# Mutating a minibinder against a Catenulispora DUF317 protein

The target is a DUF317 domain-containing protein from Catenulispora, possibly just one domain of it.

Target sequence: MHPEHPADPLGRALAEYGWTISSTDHPAQVFDPEARIWNSPDTQLMLSAHGERDGRHMITLYAPRAPQETEDPLWQVGGGPVPVATALAMARAALTAPAEQDHAAALTATGWTLAPEHVLSVSIAGLESWIGPAVDDEPTGFWAAFRFPMPTDELSTWTVKGAHGGTECSLIATAATPGEVIAAAAHHAAH

Starting binder: MDEFFDNLEKELEPKLEELMEERGDDIEALVKAFEYIRKKFPPDYRPHIKSIILELFIEMLRR

Structure prediction before any mutation:
């Protein structure tokens, strides 16, 4: 039985959408005994959180190949630190993502645009770079996303970097991660 | 936990540097580093460790 826990705003937010705390003895808890792991209501997804600081979390959201087989997920995205609202937005996006995955469409729909490769100040052949929408028309406060040109689509890796409320954040996603989840990482009140 | 990742970064930096110096392209070094992480760590921590590796990778390319 999990009574409402006032010191766990992330867990409360997830519980409102049907996520449930996972059983004990999860491998993540070997690395951090305070790590919390949730299962999605349809049991297709898991979210773990660790390293909480100032209400922000390092998280990983992933799709296990089977309900009890988490070693090599179909996809995963994680990092941070992210606030509760961002973690929840990513978790909800993962539950409703369409079967068809189109990262470019998802990023474009939320105001992201393709950018020149020089955003990283390095030259990597095949790197795909995106810049998020400007906050209040200020070009200096933006998010960036990069798709690294790995040998196969299955190995391709997205990274999302930026700041949210002055706190820097970095997220890493495998290529099969739904585009809507990647876009939700930068889903913030900034319009 | 911060100390763990700091120590891990110190361990990973020379390994990644060696992989990037091998014959082959820089992306192959990154693939090998990611495979090492997949074998060593539960999925819950792989994105954070991959972020460490990617930052090291970008820094080495800038040199």
């Amino acid at each position: 039985m999990h009574p409402e826990h006032p010191a766990d705003p992330l867990g409360r937010a997830l519980a409102e959408y049907g996520w449930t705390i996972s059983s004990t003895d999860h491998p993540a808890q070997v690395f951090d005994p305070e790590a919390r792991i949730w299962n999605s209501p349809d049991t297709q997804l898991m979210l773990s959180a660790h390293g909480e600081r100032d209400g922000r979390h390092m998280i990983t959201l992933y799709a296990p190949r089977a309900p009890q087989e988490t070693e090599d997920p179909l996809w995963q995205v994680g990092g941070g630190p992210v606030p509760v609202a961002t973690a929840l937005a990513m978790a909800r996006a993962a539950l409703t993502a369409p079967a068809e995955q189109d990262h470019a469409a998802a990023l474009t729909a939320t105001g992201w645009t393709l950018a020149p490769e020089h955003v990283l100040s390095v030259s990597i052949a095949g790197l795909e770079s995106w810049i998020g929408p400007a906050v209040d028309d200020e070009p200096t406060g933006f998010w960036a996303a990069f798709r690294f040109p790995m040998p196969t689509d299955e190995l391709s890796t997205w990274t999302v970097k930026g700041a949210h409320g002055g706190t820097e954040c970095s997220l890493i996603a495998t290529a099969a991660t739904p585009g809507e989840v990647i876009a939700a990482a930068a889903h913030h009140a900034a319009h | 936990m911060d100390e763990f990742f700091d120590n891990l970064e110190k361990e990973l930096e020379p390994k990644l540097e060696e992989l990037m110096e091998e014959r082959g392209d820089d992306i192959e070094a990154l693939v090998k580093a990611f495979e090492y992480i997949r074998k060593k760590f539960p999925p819950d921590y792989r994105p954070h460790i991959k972020s460490i590796i990617l930052e090291l990778f970008i820094e080495m390319l800038r040199r």

Every structure and binding effect here is a computer prediction, not a measurement.

## Design 1: Leu54 to Lys, Glu55 to Asp, Ile58 to Trp

In the binder's third helix, Leu54 touches target Phe148, Glu55 pairs with target Lys161, and Ile58 meets target Val122 and Phe148. If you make these three mutations, predicted binding drops sharply. No reliable complex emerges. Added charge and bulk may disrupt hydrophobic packing, though no mutation is tested alone.

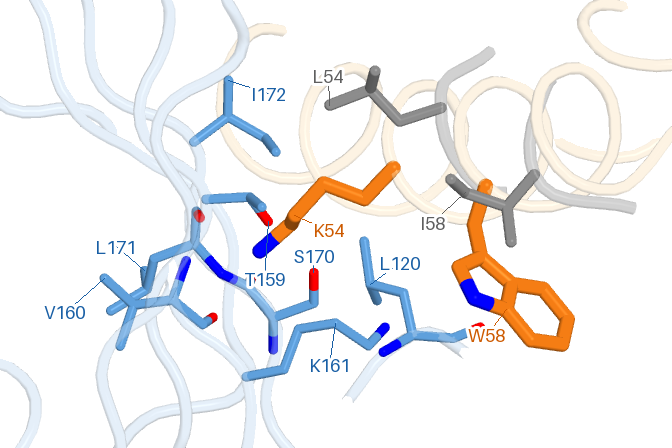
Ile58 to Trp and Leu54 to Lys on the parent's pose near target Leu120, Thr159 and Lys161, with old side chains gray, new ones orange and target residues blue. Dashes in these pictures mark polar contacts in a single prediction; the text follows the consensus of the predictions, so the two can differ.

## Design 2: Ile27 to Asn, Leu30 to Tyr, Pro47 to Ile

Ile27 and Leu30, in the binder's second helix, share target Met150, while Pro47, in the third, rests on target Thr60, Gln76 and Gly78. Predicted engagement of the target wanes severely, leaving no dependable pose. Losing proline's compact ring is one possible cause among three.

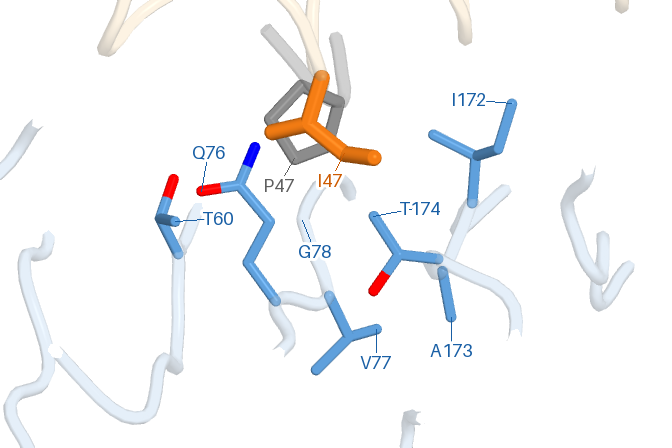
Pro47 to Ile beside target Thr60, Gln76 and Gly78.

## Design 3: Pro43 to Asn, Phe57 to Ile, Arg62 to Trp

The binder's loop residue Pro43 touches target Tyr62, Glu71 and Pro73. Its Phe57 meets target Phe148, and its Arg62 hydrogen-bonds to target Leu120's backbone. What these mutations produce is far weaker predicted binding. The binder cannot be placed with confidence, so the cause stays unresolved.

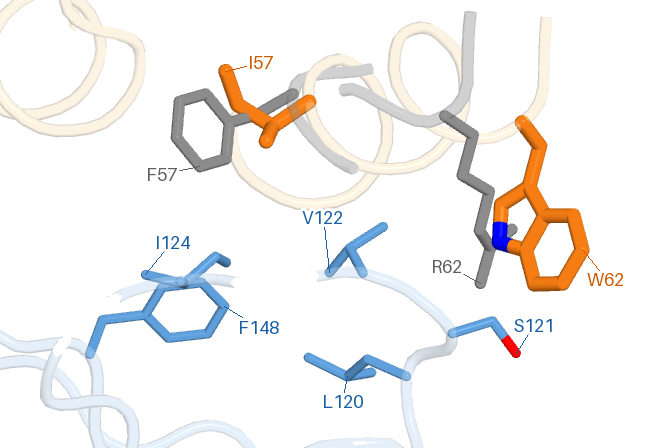
Arg62 to Trp and Phe57 to Ile on the parent's pose near target Leu120, Val122 and Phe148.

## Design 4: Pro42 to Leu

Pro42, in the same binder loop, lies against target Pro27 and Phe31. Grafting leucine onto the parent greatly loosens its modelled grip, and no credible pose remains. Leucine is also hydrophobic, so proline's shape or backbone rigidity probably matters.

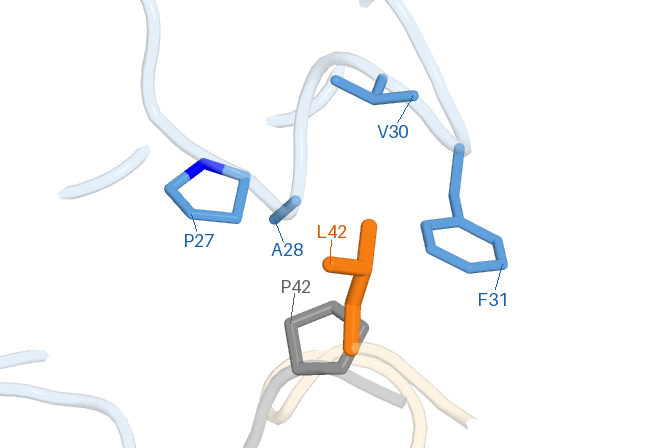
Pro42 to Leu on the parent's pose near target Pro27 and Phe31.

## Design 5: Phe34 to Tyr, Pro42 to Phe, Arg62 to Thr

Binder Phe34 contacts target Met150 and Thr157, Pro42 meets target Pro27 and Phe31, and Arg62 reaches target Leu120 and Val122. By the calculation, these mutations appear to compromise binding badly. The pose is uncertain. Losing Pro42 could suffice, although the other mutations may contribute.

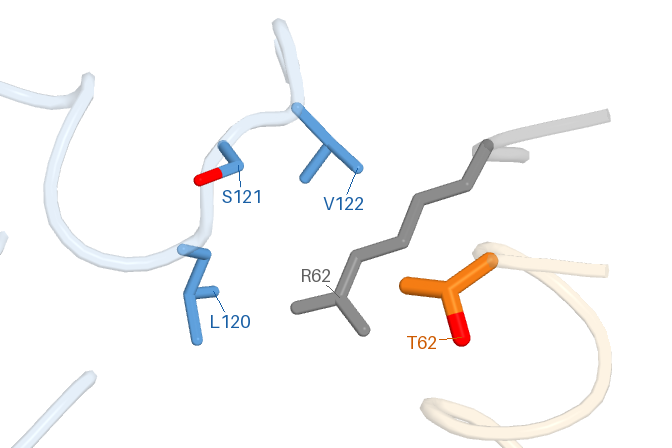
Arg62 to Thr on the parent's pose near target Leu120, Ser121 and Val122.

## Design 6: Met1 to Ile

The binder's first residue touches target Phe31 and Asp32. If you make it isoleucine, predicted binding stays about the same. Both contacts survive, suggesting that either hydrophobic shape serves here. The parent keeps Met1.

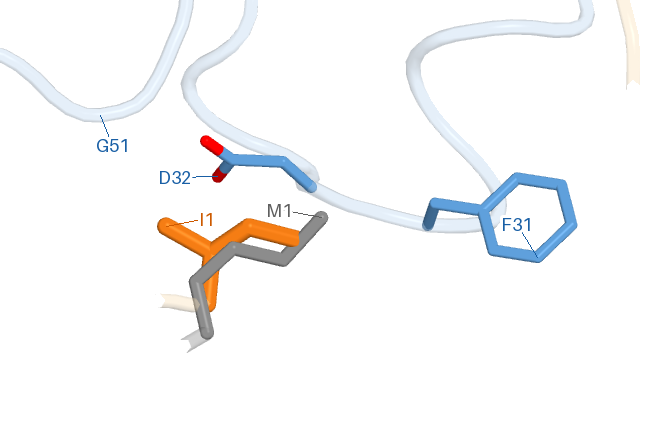
Met1 to Ile beside target Phe31 and Asp32.

## Design 7: Leu30 to Met, Leu54 to Phe, Phe57 to Met

Binder Leu30 sits against target Met150, while Leu54 and Phe57 share target Phe148. Modelled engagement wanes with these mutations. Phe54 reaches target Leu120, Phe148, Thr159 and Lys161, but both methionines only graze the target, and binder Phe34 loses target Met150 and Thr157. Packing gained in one place seems to be outweighed by losses elsewhere.

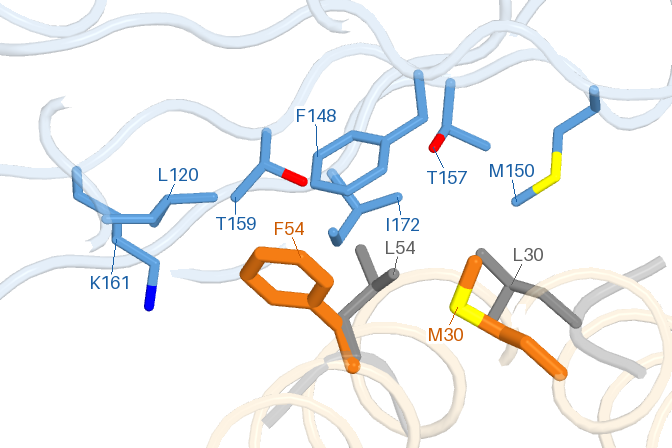
Leu54 to Phe and Leu30 to Met near target Phe148, Met150 and Thr159.

## Design 8: Ile27 to Lys

Binder Ile27 rests on target Pro149 and Met150. What lysine produces is essentially unaltered predicted binding. It shifts to target Pro151, and binder Leu30 gains target Phe148, while a few contacts elsewhere lapse. Lysine's long carbon chain may stand in for isoleucine. The parent is retained.

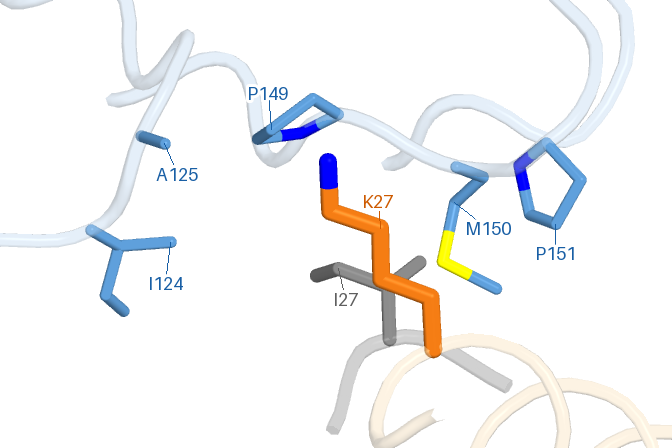
Ile27 to Lys near target Pro149, Met150 and Pro151.

## Design 9: Phe4 to Leu

Phe4, in the binder's first helix, contacts target Phe31. Grafting leucine onto the parent leaves its predicted grip much as it was. Leu4 keeps that contact, so an aromatic ring seems unnecessary. The mutation is not carried forward.

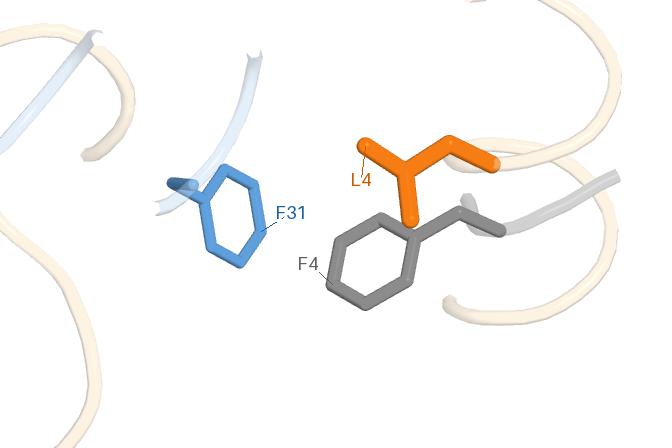
Phe4 to Leu beside target Phe31.

## Design 10: Ile58 to Val

Binder Ile58 spans target Val122 and Phe148. Computationally, valine appears to be neutral. The shorter side chain keeps only target Val122, suggesting that its contact with Phe148 is dispensable. The parent keeps isoleucine.

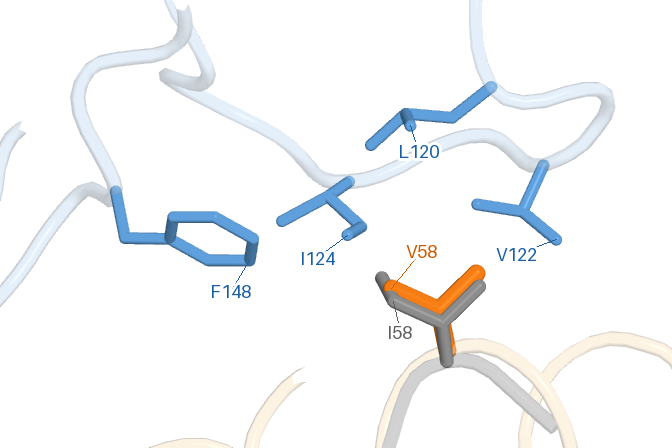
Ile58 to Val near target Val122 and Phe148.

## Design 11: Tyr45 to Phe

Tyr45, in the binder's loop, nestles against target Ala28, Phe31 and His50 and hydrogen-bonds to the backbone of Ala28. If you make it phenylalanine, predicted binding goes up. The hydrogen bond disappears, but the ring keeps its neighbours and adds target Asp32. The hydroxyl may have cost more to strip of water than its bond repaid. This design becomes the parent.

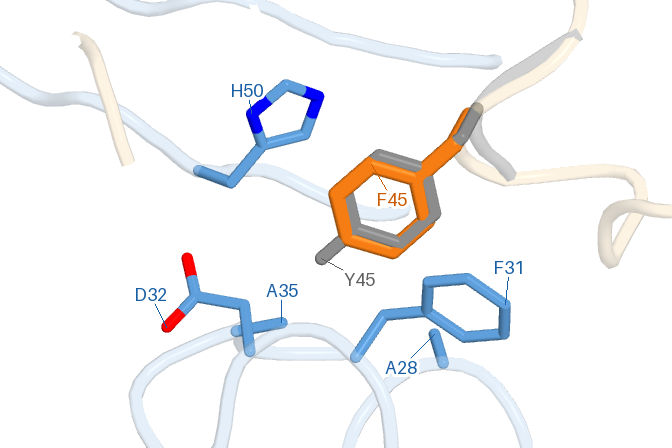
Tyr45 to Phe among target Ala28, Phe31, Asp32 and His50.

## Design 12: Pro42 to Leu, with Phe45 in place

In the new parent, binder Pro42 touches target Phe31. Predicted engagement by the leucine variant falls steeply, again without a trustworthy pose. Phe45 apparently cannot compensate for losing the proline.

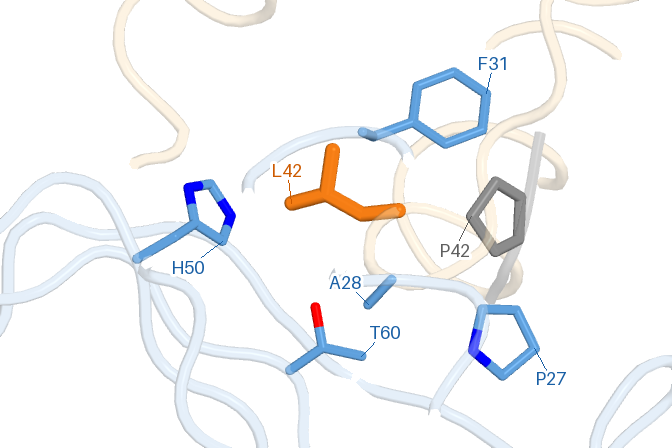
Pro42 to Leu on the parent's pose near target Pro27, Ala28 and Phe31.

## Design 13: Phe4 to Asn, Arg46 to Asn, Leu61 to Glu

Binder Phe4 touches target Phe31, Arg46 hydrogen-bonds to target Glu71's backbone, and Leu61 covers target Val122 and Ile124. What these mutations produce is much weaker computed binding, with no settled pose. Making two hydrophobic contacts polar is a plausible cause, but the effects cannot be separated.

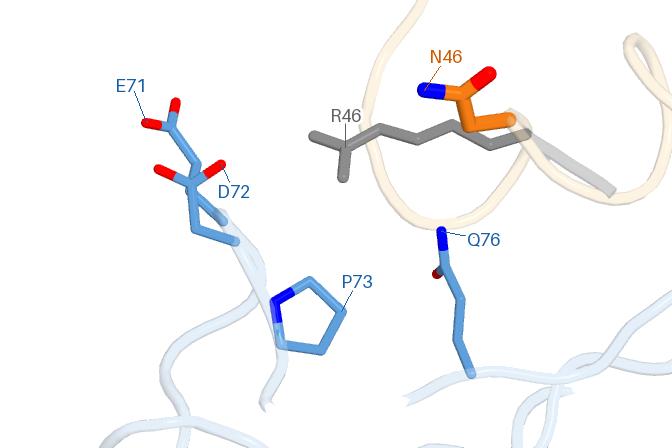
Arg46 to Asn near target Glu71, Asp72 and Gln76.

## Design 14: Pro42 to Asn

Here binder Pro42, lying against target Phe31, gives way to a small polar residue. Grafting asparagine onto the parent drastically loosens its predicted grip. Asn42 touches target Pro27 instead, and although a few contacts form elsewhere, binder Phe4 and Phe41 both lose target Phe31. Together with the leucine results, this suggests that proline organizes the packing around that ring.

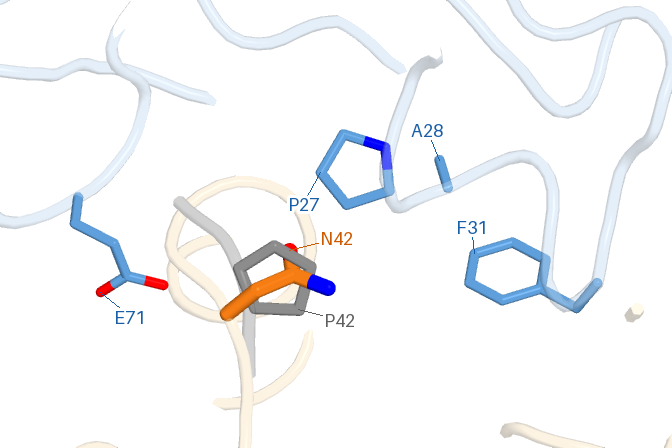
Pro42 to Asn near target Pro27 and Phe31.

## Design 15: Arg62 to Gln

In this parent, binder Arg62 hydrogen-bonds to target Ser121 and touches target Val122. In the model, glutamine appears to make little difference to binding. It keeps both interactions, so the positive charge seems optional. The parent stays unchanged.

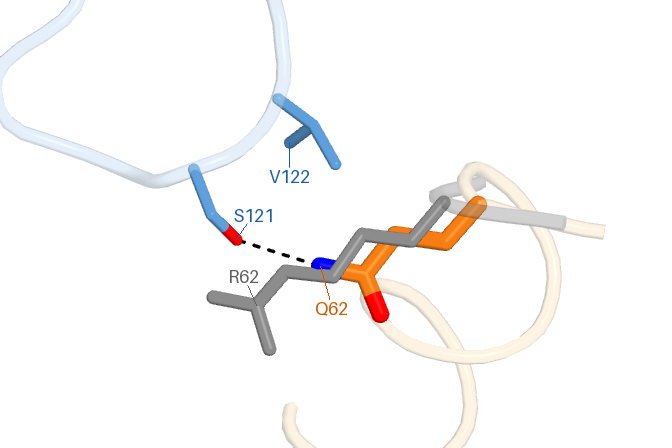
Arg62 to Gln beside target Ser121 and Val122.

## Design 16: Ile27 to Lys, Val31 to Glu, Arg46 to Gln

Binder Ile27 touches target Pro149 and Met150, Val31 meets target Pro151 and Leu155, and Arg46 bonds to target Glu71's backbone. If you make these three mutations, predicted binding goes up.

Lys27 hydrogen-bonds to target Ala125's backbone and lies against target Pro149 and Pro151. Glu31 keeps valine's contacts, adds target Met150, and hydrogen-bonds to both the backbone and side chain of target Thr152. Gln46 merely brushes target Gln76. The new hydrogen bonds may explain the gain, but Lys27 alone was neutral in an earlier parent and the other two are never isolated. All three are kept.

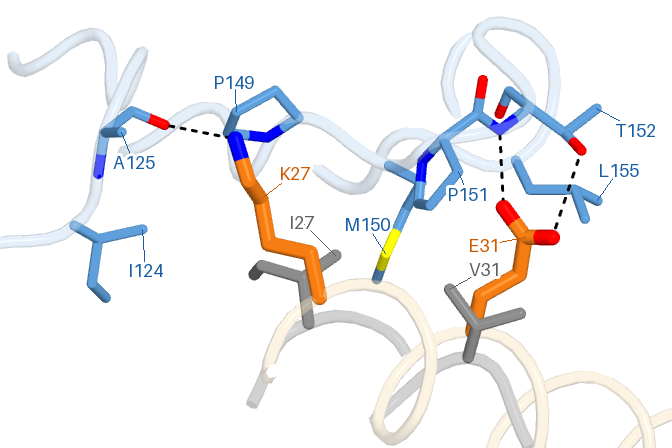
Val31 to Glu and Ile27 to Lys near target Ala125, Pro151 and Thr152.

## The resulting binder

Design 16 is the best overall, with a confidently modelled interface and better predicted binding than the start. It combines Tyr45 to Phe with Ile27 to Lys, Val31 to Glu and Arg46 to Gln.

Final sequence: MDEFFDNLEKELEPKLEELMEERGDDKEALEKAFEYIRKKFPPDFQPHIKSIILELFIEMLRR

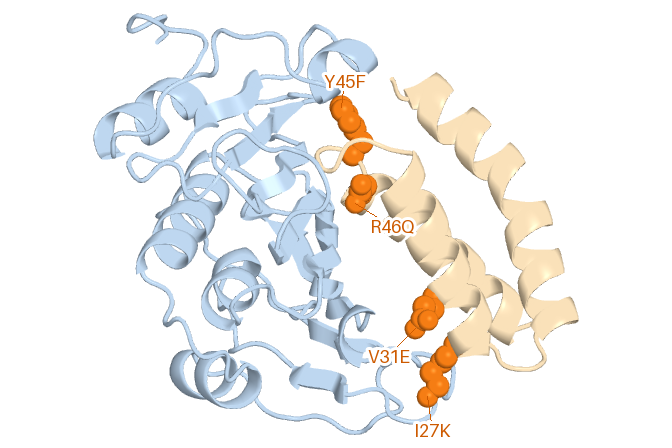
The final complex, with the target pale blue, the binder pale orange and the mutated side chains as orange spheres.

## What this target wants from a binder

The predictions favor a proline-braced binder loop against target Phe31, with Pro42 retained and phenylalanine rather than tyrosine at 45. Nearby, binder Asp44 hydrogen-bonds to target Ser48 and Tyr62, though it is never mutated.

They also favor hydrophobic side chains at binder positions 30, 34, 54, 58 and 61, covering target Met150, Phe148, Val122 and Ile124, with binder Glu55 paired to target Lys161. Most of this evidence comes from combined mutations. Long polar residues at binder positions 27 and 31 appear to suit the target's loops, packing with their carbon chains and hydrogen-bonding with their tips.

Binder positions 1, 4, 58 and 62 tolerate the conservative swaps tried. The predictions argue most clearly against replacing Pro42 and, less certainly, against putting charge or extra bulk into the third helix's hydrophobic face.